Minibinder design against a 2Fe-2S iron-sulfur cluster binding domain-containing protein

The target was a bacterial 2Fe-2S iron-sulfur cluster binding domain-containing protein.

Target sequence: MQRLRINGEQVAVEVRGAESLAAVLRDRVGLTGTKIACERGECGACTVLVEGRPTMSCIQPAALVAGEVETIEGLADEIRDLREEFADRGAFQCGFCTPGQLVRAAALLREEAARAGLDPDVVRHQMSGNICRCTGYQAIVAAVVDVAERRAGADA

Starting binder: GESYADKILRFIEKVARDGSREDIRRLATMLYRALFGGNDEYFYGADDLTPEELARLKAAIERLARQ

Modelled complex:
């Protein structure tokens, strides 16, 4: 029996063999906002945060996880503005890759450098591991830049 | 204390010993993709691995895959 801290709560899970963190989150804990697509660590649909760092949960053995796991469900309040901006700009067409992109963007927006706003080229580079073939990067990058600017103005 | 590389190696040994054929194949594939597939920044703890530790892990993953 392994204890995982997920979205602020301790959850006891019997992790079997080489189960991925993605499989545990979806199948054992019931947190289905974490999507599984490529299972090869290429598309980023499965991105969650482990100790605040973006982690492709489909290639992360659950047994090796130590620390806080945050999923799209647990980040909901923090990313409300980002989710609204994604919607406003049409940055989600199929919706399958959007949860991973929101989680990755949440981590980026938490960084100290984001408090001064974000360069679109930095955002494009940092989010390059979370590719959605259905949605153009331009809308996603613009949404993240806009939210970073709004948050920076609120803190200033 | 035990390095993160040693924790990974110990887990590889456990799965090699106790795991099903599917678990062995899955773990070898997962770890190879995570550490050597170009997306290591998305694998928790990869930043802390030295080149020597990565070489040890690569050898262990390859042995696991051949099992």
């Amino acid at each position: 029996m392994q204890r995982l801290r997920i979205n602020g709560e301790q959850v006891a899970v019997e992790v079997r063999g080489a189960e991925s963190l993605a499989a545990v989150l979806r199948d054992r804990v019931g947190l289905t906002g974490t999507k599984i697509a490529c299972e090869r660590g290429e598309c980023g649909a499965c991105t969650v945060l482990v100790e605040g760092r973006p982690t492709m949960s489909c290639i992360q053995p659950a047994a090796l996880v130590a620390g806080e796991v945050e999923t799209i469900e647990g980040l909901a309040d923090e990313i409300r503005d980002l989710r609204e901006e994604f919607a406003d700009r049409g940055a989600f067409q199929c919706g399958f890759c959007t949860p991973g992109q929101l989680v990755r963007a949440a981590a980026l927006l938490r960084e100290e450098a984001a408090r001064a706003g974000l360069d679109p080229d930095v955002v494009r580079h940092q989010m390059s591991g979370n590719i959605c073939r259905c949605t153009g990067y331009q809308a996603i990058v613009a949404a993240v830049v806009d939210v970073a600017e709004r948050r920076a103005g609120a803190d200033a | 204390g035990e390095s993160y590389a040693d924790k990974i190696l110990r887990f590889i040994e456990k799965v090699a010993r106790d795991g099903s054929r599917e678990d062995i194949r899955r773990l070898a594939t997962m770890l190879y993709r995570a550490l050597f597939g170009g997306n290591d920044e998305y694998f928790y703890g990869a930043d802390d691995l030295t080149p020597e530790e990565l070489a040890r892990l690569k050898a262990a993953i390859e042995r696991l895959a051949r099992q």

All structures and binding outcomes here were predicted, with no measured affinities behind them.

1. The first round combined L31A and R33K. Binder Leu31 had rested on target Pro61, and binder Arg33 against the like-charged target Arg40. Binding was expected to decrease sharply relative to the reference, the best design so far, which remained the starting binder. Lys33 gained a salt bridge to target Glu42, but Ala31 no longer reached Pro61. The lost hydrophobic contact may have outweighed the new charge pair.

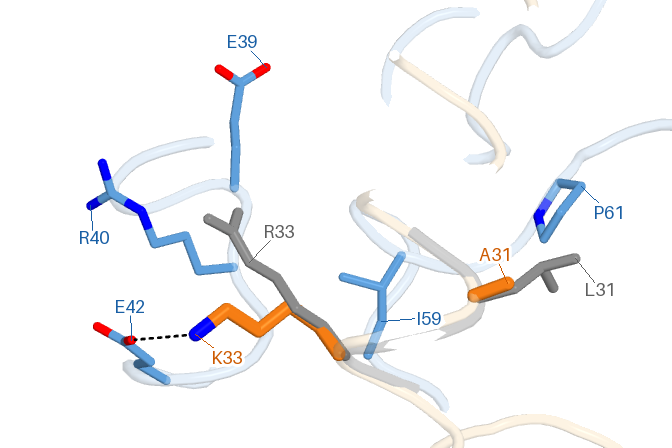
R33K and L31A near target Arg40, Glu42 and Pro61, with old side chains gray, new ones orange and target residues blue. Here and below, any dashes link polar atoms that lie close in one sampled model; some don't hold up in repeat predictions, and the text doesn't count them.

2. Y44A and D48R changed the binder's loop, where Tyr44 had touched target Val50, Glu51 and Arg53, and Asp48 had no lasting contact. The modelled complex seemed more tightly bound, and this design became the reference. Ala44 kept Val50 and made a backbone hydrogen bond to target Gln60, while Arg48 formed a salt bridge with Glu51. A closer-fitting loop or the complementary charge could have explained the gain.

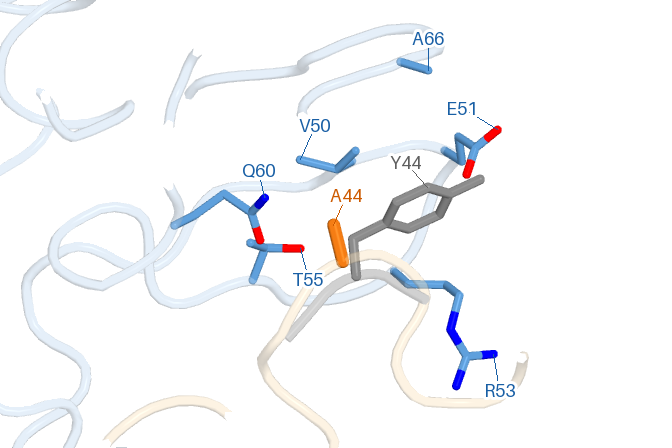
Y44A beside target Val50, Glu51, Arg53 and Gln60.

3. D6E altered a binder residue off the interface, and R33H replaced the arginine next to target Arg40. According to the model, the pair likely had no effect on binding, and neither was kept. Glu6 made no contact, and His33 still leaned on Arg40. Histidine is mostly neutral, but any relief of repulsion brought no evident benefit.

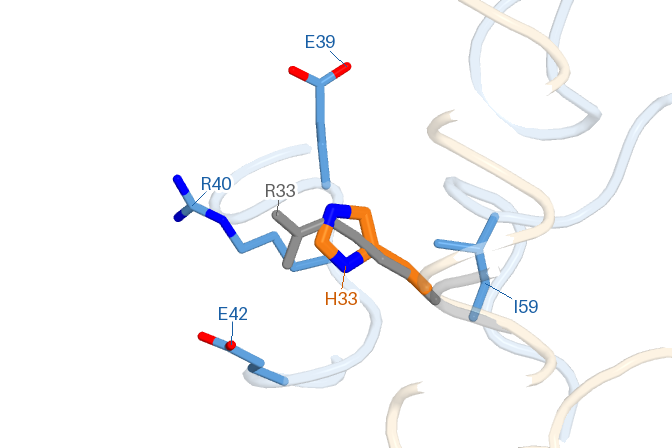
R33H beside target Glu39, Arg40 and Glu42.

4. Next came D23H and Y42N. Binder Asp23 had grazed target Gly17 and Ala18. Binder Tyr42 had nestled among target Thr47, Pro54, Thr55, Met56, Arg104 and Gly129, with hydrogen bonds to Arg104, Asn130 and the Met56 backbone. In predicted binding, the pair underperformed the reference by a wide margin. His23 only brushed Ala18. Asn42 held Met56 and Arg104 but lost the rest, suggesting that a small amide could not replace the ring.

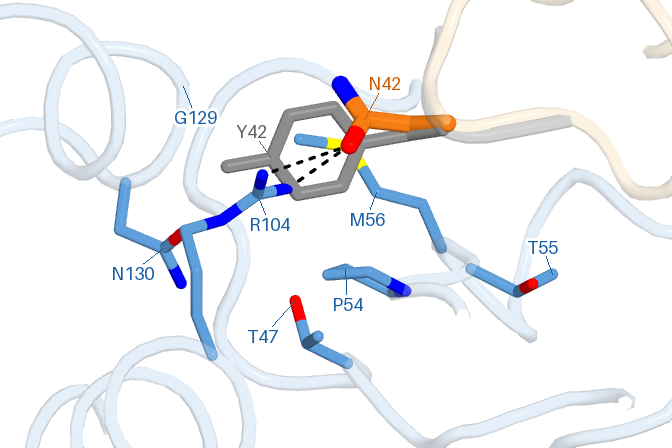
Y42N among target Pro54, Met56, Arg104 and Asn130.

5. R33H, at the contact with target Arg40, was paired with I61T, off the interface in the binder's third helix. This form was predicted to perform on a par with the reference and was not adopted. His33 again lay against Arg40, and Thr61 touched nothing on the target. Both swaps appeared to be tolerated.

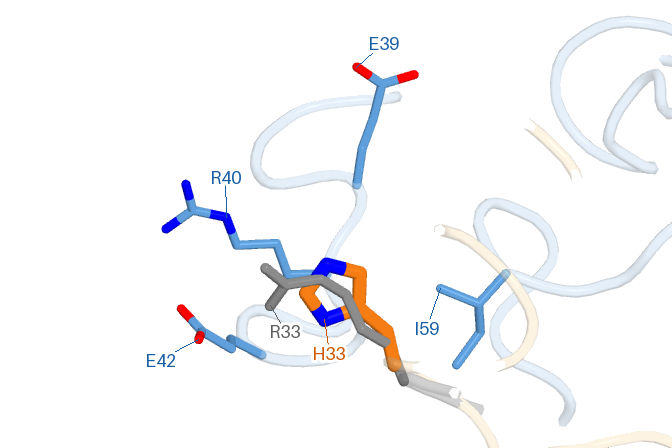
R33H near target Arg40, Glu42 and Ile59.

6. L27P and Y42L replaced binder Leu27, which had contacted target Ala18 and Pro61, and Tyr42, at the site around target Met56. Introducing them was predicted to lower binding greatly. No reliable pose emerged, so new contacts could not be assigned. Proline may have disrupted the binder's second helix, and leucine lacked tyrosine's ring and hydroxyl.

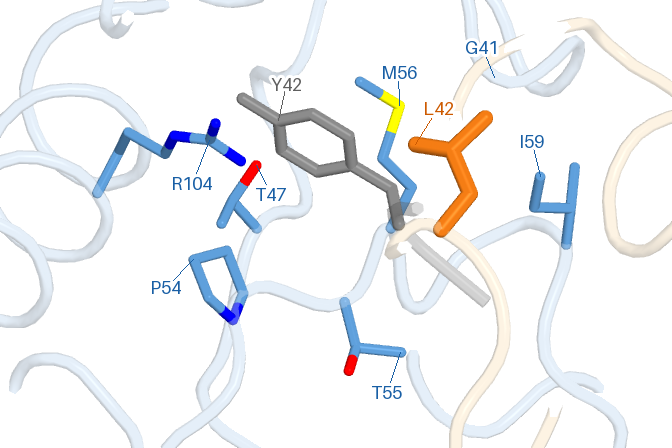
Y42L with target Pro54, Thr55, Met56 and Arg104.

7. This round tried M30R and R33N. Binder Met30 had lain across target Ser20, Ile59, Gln60 and Pro61, with Arg33 beside target Arg40. Binding was expected to decrease relative to the reference. Arg30 hydrogen-bonded to the backbone of target Ala18 and Cys58, and Asn33 to that of Arg40. Of methionine's partners only Ile59 remained, so the polar bonds probably failed to repay the lost packing.

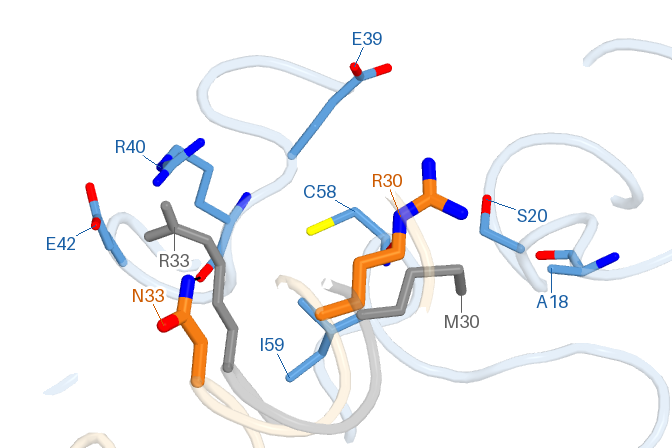
M30R and R33N near target Ala18, Arg40, Cys58 and Ile59.

8. L31N and R33Y revisited the binder residues facing target Pro61 and Arg40, respectively. The modelled complex seemed far more loosely bound. Tyr33 hydrogen-bonded to Arg40, but Asn31 let go of Pro61. As in round 1, the result suggested that position 31 needed a sizeable hydrophobic side chain.

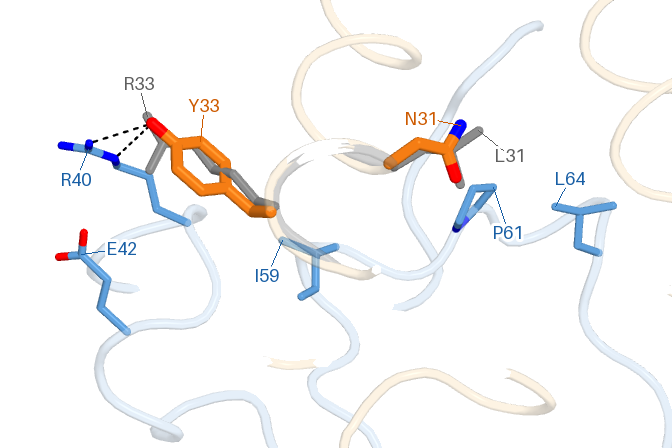
R33Y and L31N near target Arg40, Ile59 and Pro61.

9. Y42V and R48H replaced the binder tyrosine at target Met56 and the arginine paired with target Glu51. From what the model said, they likely diminished binding. Val42 only skimmed target Pro54 and Thr55, and His48 lost the salt bridge. Either loss could have mattered, and a new bridge from binder Glu41 to target Arg104 apparently did not compensate.

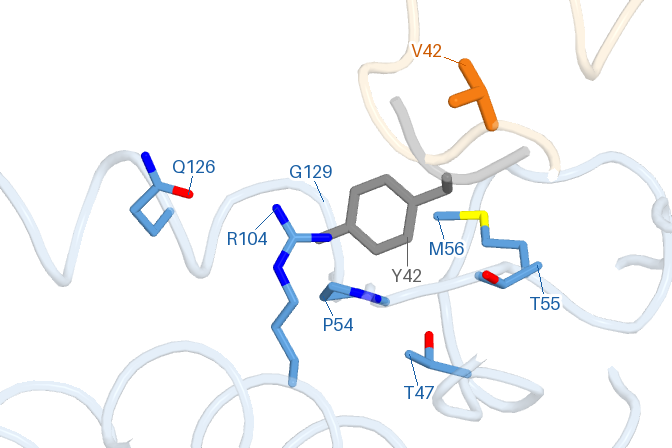
Y42V near target Pro54, Thr55, Met56 and Arg104.

10. M30F changed the methionine spanning target Ser20 and Ile59 to Pro61. A44Y restored tyrosine where binder Ala44 had touched target Val50 and bonded to Gln60. The pair underperformed the reference in predicted binding. Phe30 retained only Ser20 and Ile59, while Tyr44 reached Val50 and target Glu51 but lacked the backbone bond. Rigid rings may have fitted both spots less well.

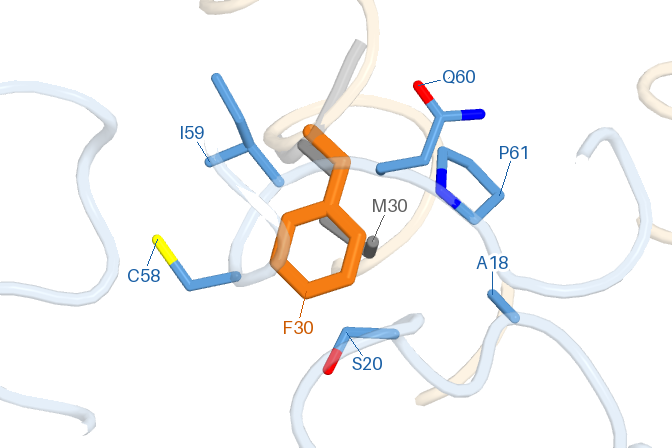
M30F beside target Ser20, Ile59, Gln60 and Pro61.

11. M30Y and Y42M exchanged the binder side chains lying at target Ile59 and Met56. This form was predicted to perform much worse than the reference. The pose shifted: Tyr30 kept methionine's partners and bonded to the backbone of target Ala18 and Ser20, but Met42 left its site and merely brushed target Ile59, Gln60 and Pro61. Binder Leu27 also lost its contacts. The loop had probably lost its anchor.

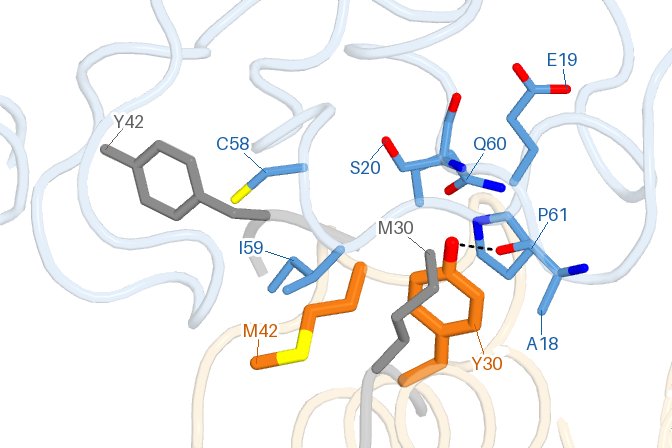
M30Y and Y42M with target Ala18, Ser20, Ile59, Gln60 and Pro61.

12. F11I and L31A replaced binder Phe11, which had covered target Ala63 and Leu64, and Leu31, on target Pro61. Introducing them was predicted to lower binding substantially. The model could not place the binder with confidence. Shrinking both side chains plausibly weakened the hydrophobic face or the packing between the binder's helices.

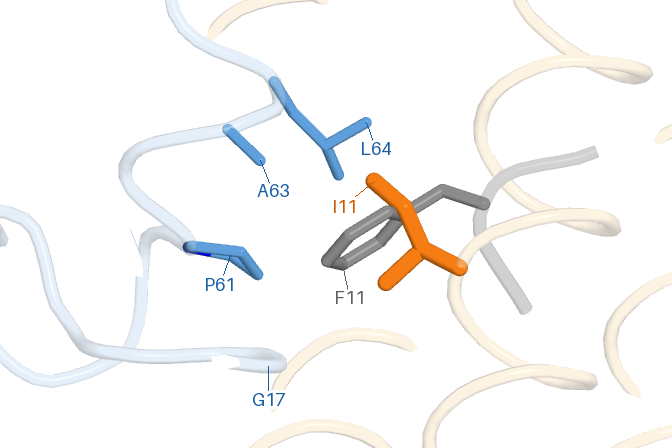
F11I with target Pro61, Ala63 and Leu64.

13. R33K and Y42Q changed the binder residues at target Arg40 and Met56. Binding was expected to decrease relative to the reference. Lys33 again bridged to target Glu42, though it stayed near the positive Arg40. Gln42 touched only target Ile59, and the vacated tyrosine site seemed the likelier cause.

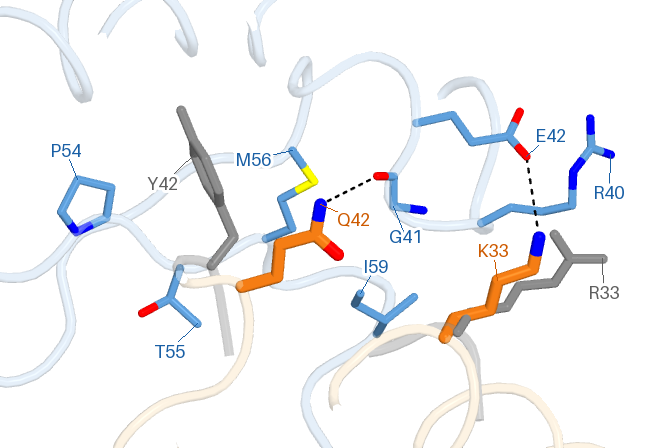
Y42Q and R33K near target Arg40, Glu42, Met56 and Ile59.

14. K7L and F11K altered the binder's first helix, where Lys7 had touched target Leu64, and Phe11 both Ala63 and Leu64. The modelled complex seemed much more loosely bound. Leu7 made no lasting contact, and Lys11 retained only Leu64. A charged, flexible chain was probably a poor substitute for a ring on this nonpolar patch.

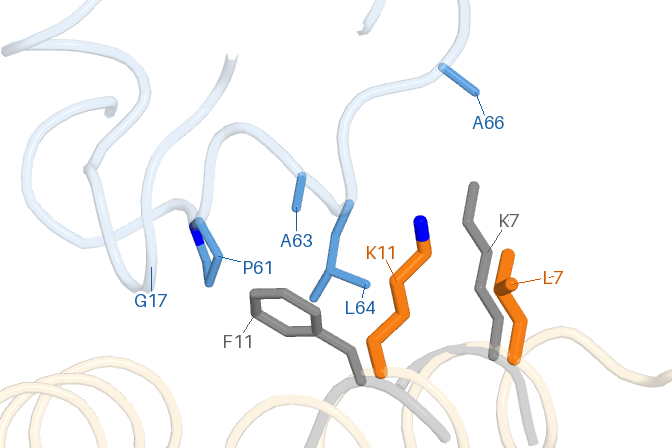
F11K and K7L near target Ala63 and Leu64.

15. L35F and E41K involved binder Leu35, which had no regular target contact, and Glu41, which had grazed target Pro54. By the model's account they likely enhanced binding, and both entered the reference. Neither new residue added a contact. Binder Phe43 regained target Pro61, while Tyr42 lost target Thr55 and Arg104. These changes did not clearly explain the gain.

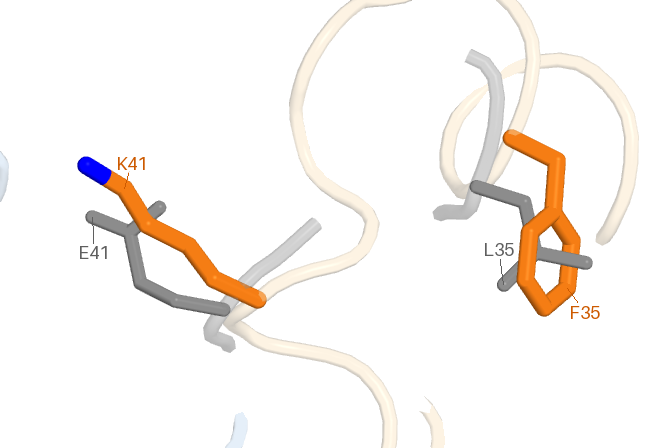
E41K and L35F, with no target residue close enough to be drawn.

16. R26V and F43S replaced binder Arg26, against target Ala18, and Phe43, against target Gln60 and Pro61. In predicted binding, the pair fell far short of the reference. Val26 kept Ala18, but Ser43 hydrogen-bonded to target Arg53, Pro54 and Thr55 instead. The backbone bonds from binder Tyr42 to target Met56 and binder Ala44 to Gln60 disappeared, suggesting that the phenyl ring had held the loop in register.

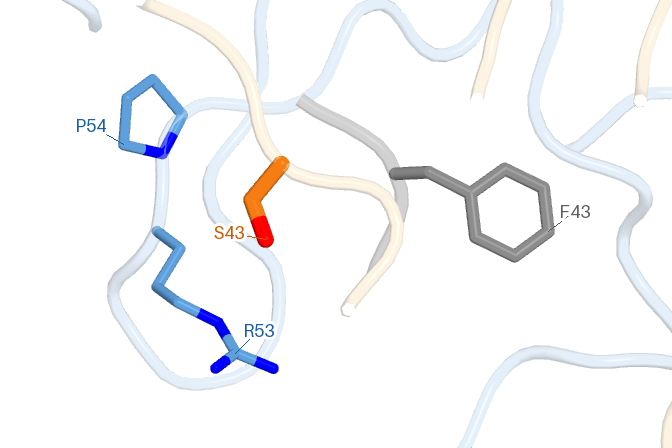
F43S near target Arg53 and Pro54, with the old binder laid onto the new pose.

17. I8A and Y42I changed binder Ile8, on target Leu64, and Tyr42, whose contacts had narrowed to packing and a backbone bond with target Met56. This form was predicted to perform worse than the reference. Ala8 still touched Leu64, whereas Ile42 had no persistent partner. Hydrophobicity alone seemed insufficient at position 42.

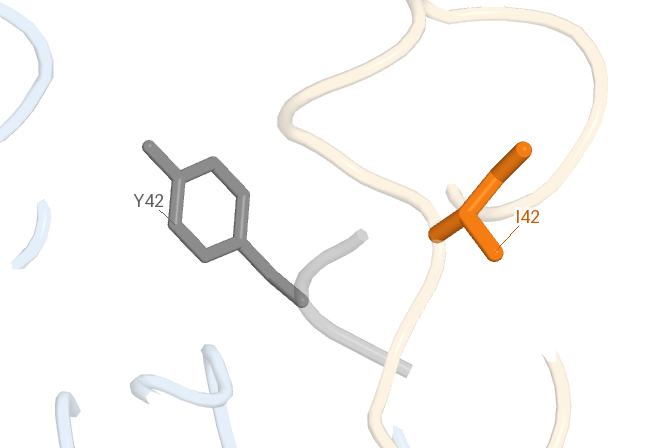
Y42I, with the old binder laid onto the new pose and no target residue close enough to be drawn.

18. R33A and A34L replaced binder Arg33, beside target Arg40, and Ala34, in slight contact with target Ile59. Introducing them was predicted to lower binding. Ala33 moved to Ile59, and Leu34 reached Ile59 and target Gln60. Binder Tyr42 lost its backbone bond to target Met56, and binder Phe43 lost target Pro61, so the larger leucine may have crowded the loop.

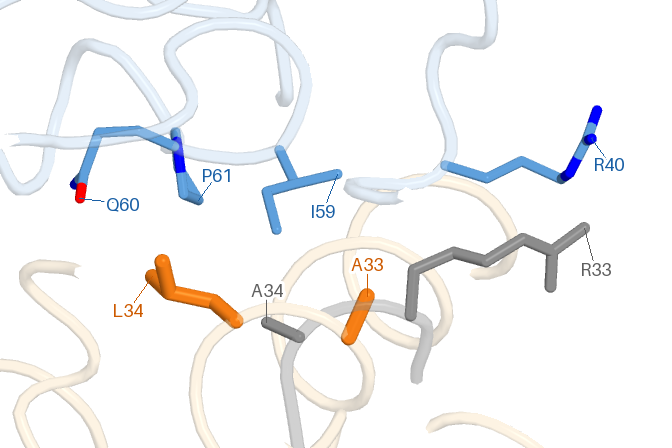
R33A and A34L near target Arg40, Ile59, Gln60 and Pro61.

19. Y4V and R33H replaced binder Tyr4, which had brushed target Gln60 and Leu64, and Arg33, beside target Arg40. Binding was expected to increase relative to the reference, and both swaps were kept. Val4 made no contact, and His33 stayed against Arg40 without the like-charge pairing. Since R33H had brought no gain in rounds 3 and 5, Y4V or the changed background may have mattered, though the contacts did not show how.

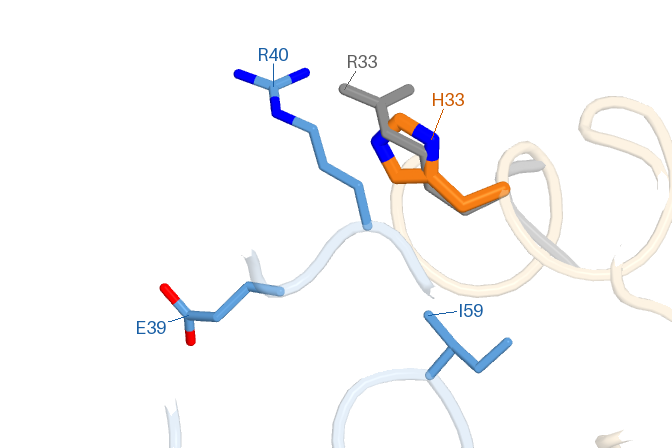
R33H beside target Glu39, Arg40 and Ile59.

The best design came from round 19 and carried Y4V, R33H, L35F, E41K, Y44A and D48R. It was predicted to bind far better than the starting binder, with a confidently modelled interface.

Final binder: GESVADKILRFIEKVARDGSREDIRRLATMLYHAFFGGNDKYFAGADRLTPEELARLKAAIERLARQ

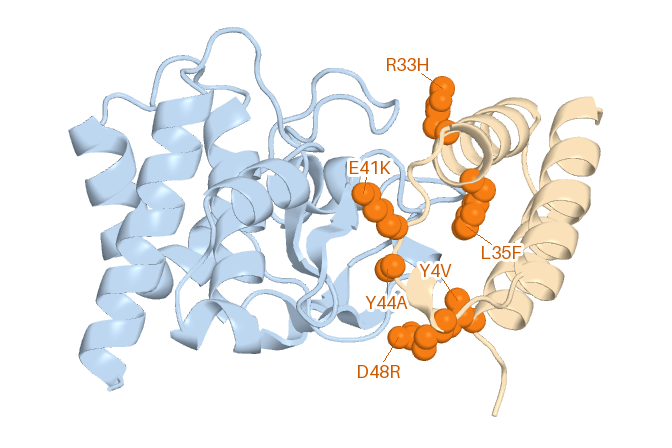
The final complex, with the target pale blue, the binder pale orange and side chains that differ from the start as orange spheres.

Because swaps came in pairs, the preferences at single positions remained inferences. The predictions favored a hydrophobic face over the target's Ile59 to Leu64 stretch: binder Phe11 on Ala63 and Leu64, Leu27 and Leu31 on Pro61, and a flexible Met30 across Ile59, Gln60 and Pro61. In the binder's loop they favored Tyr42 at target Met56, Phe43 beside Gln60 and Pro61, and a small Ala44 at Val50 with its backbone bonded to Gln60. Every design that replaced Tyr42 fared worse.

At the edges, the favored design paired binder Asp47 with target Arg53, set a mostly neutral His33 against target Arg40 and kept position 34 small. Binder Arg48 was retained, although its bridge to target Glu51 was absent from the final model. The predictions argued against smaller or polar residues at binder positions 11, 31 and 43, rings or a charge at 30, and proline in the second helix. New hydrogen bonds and salt bridges did not rescue designs that gave up the central packing.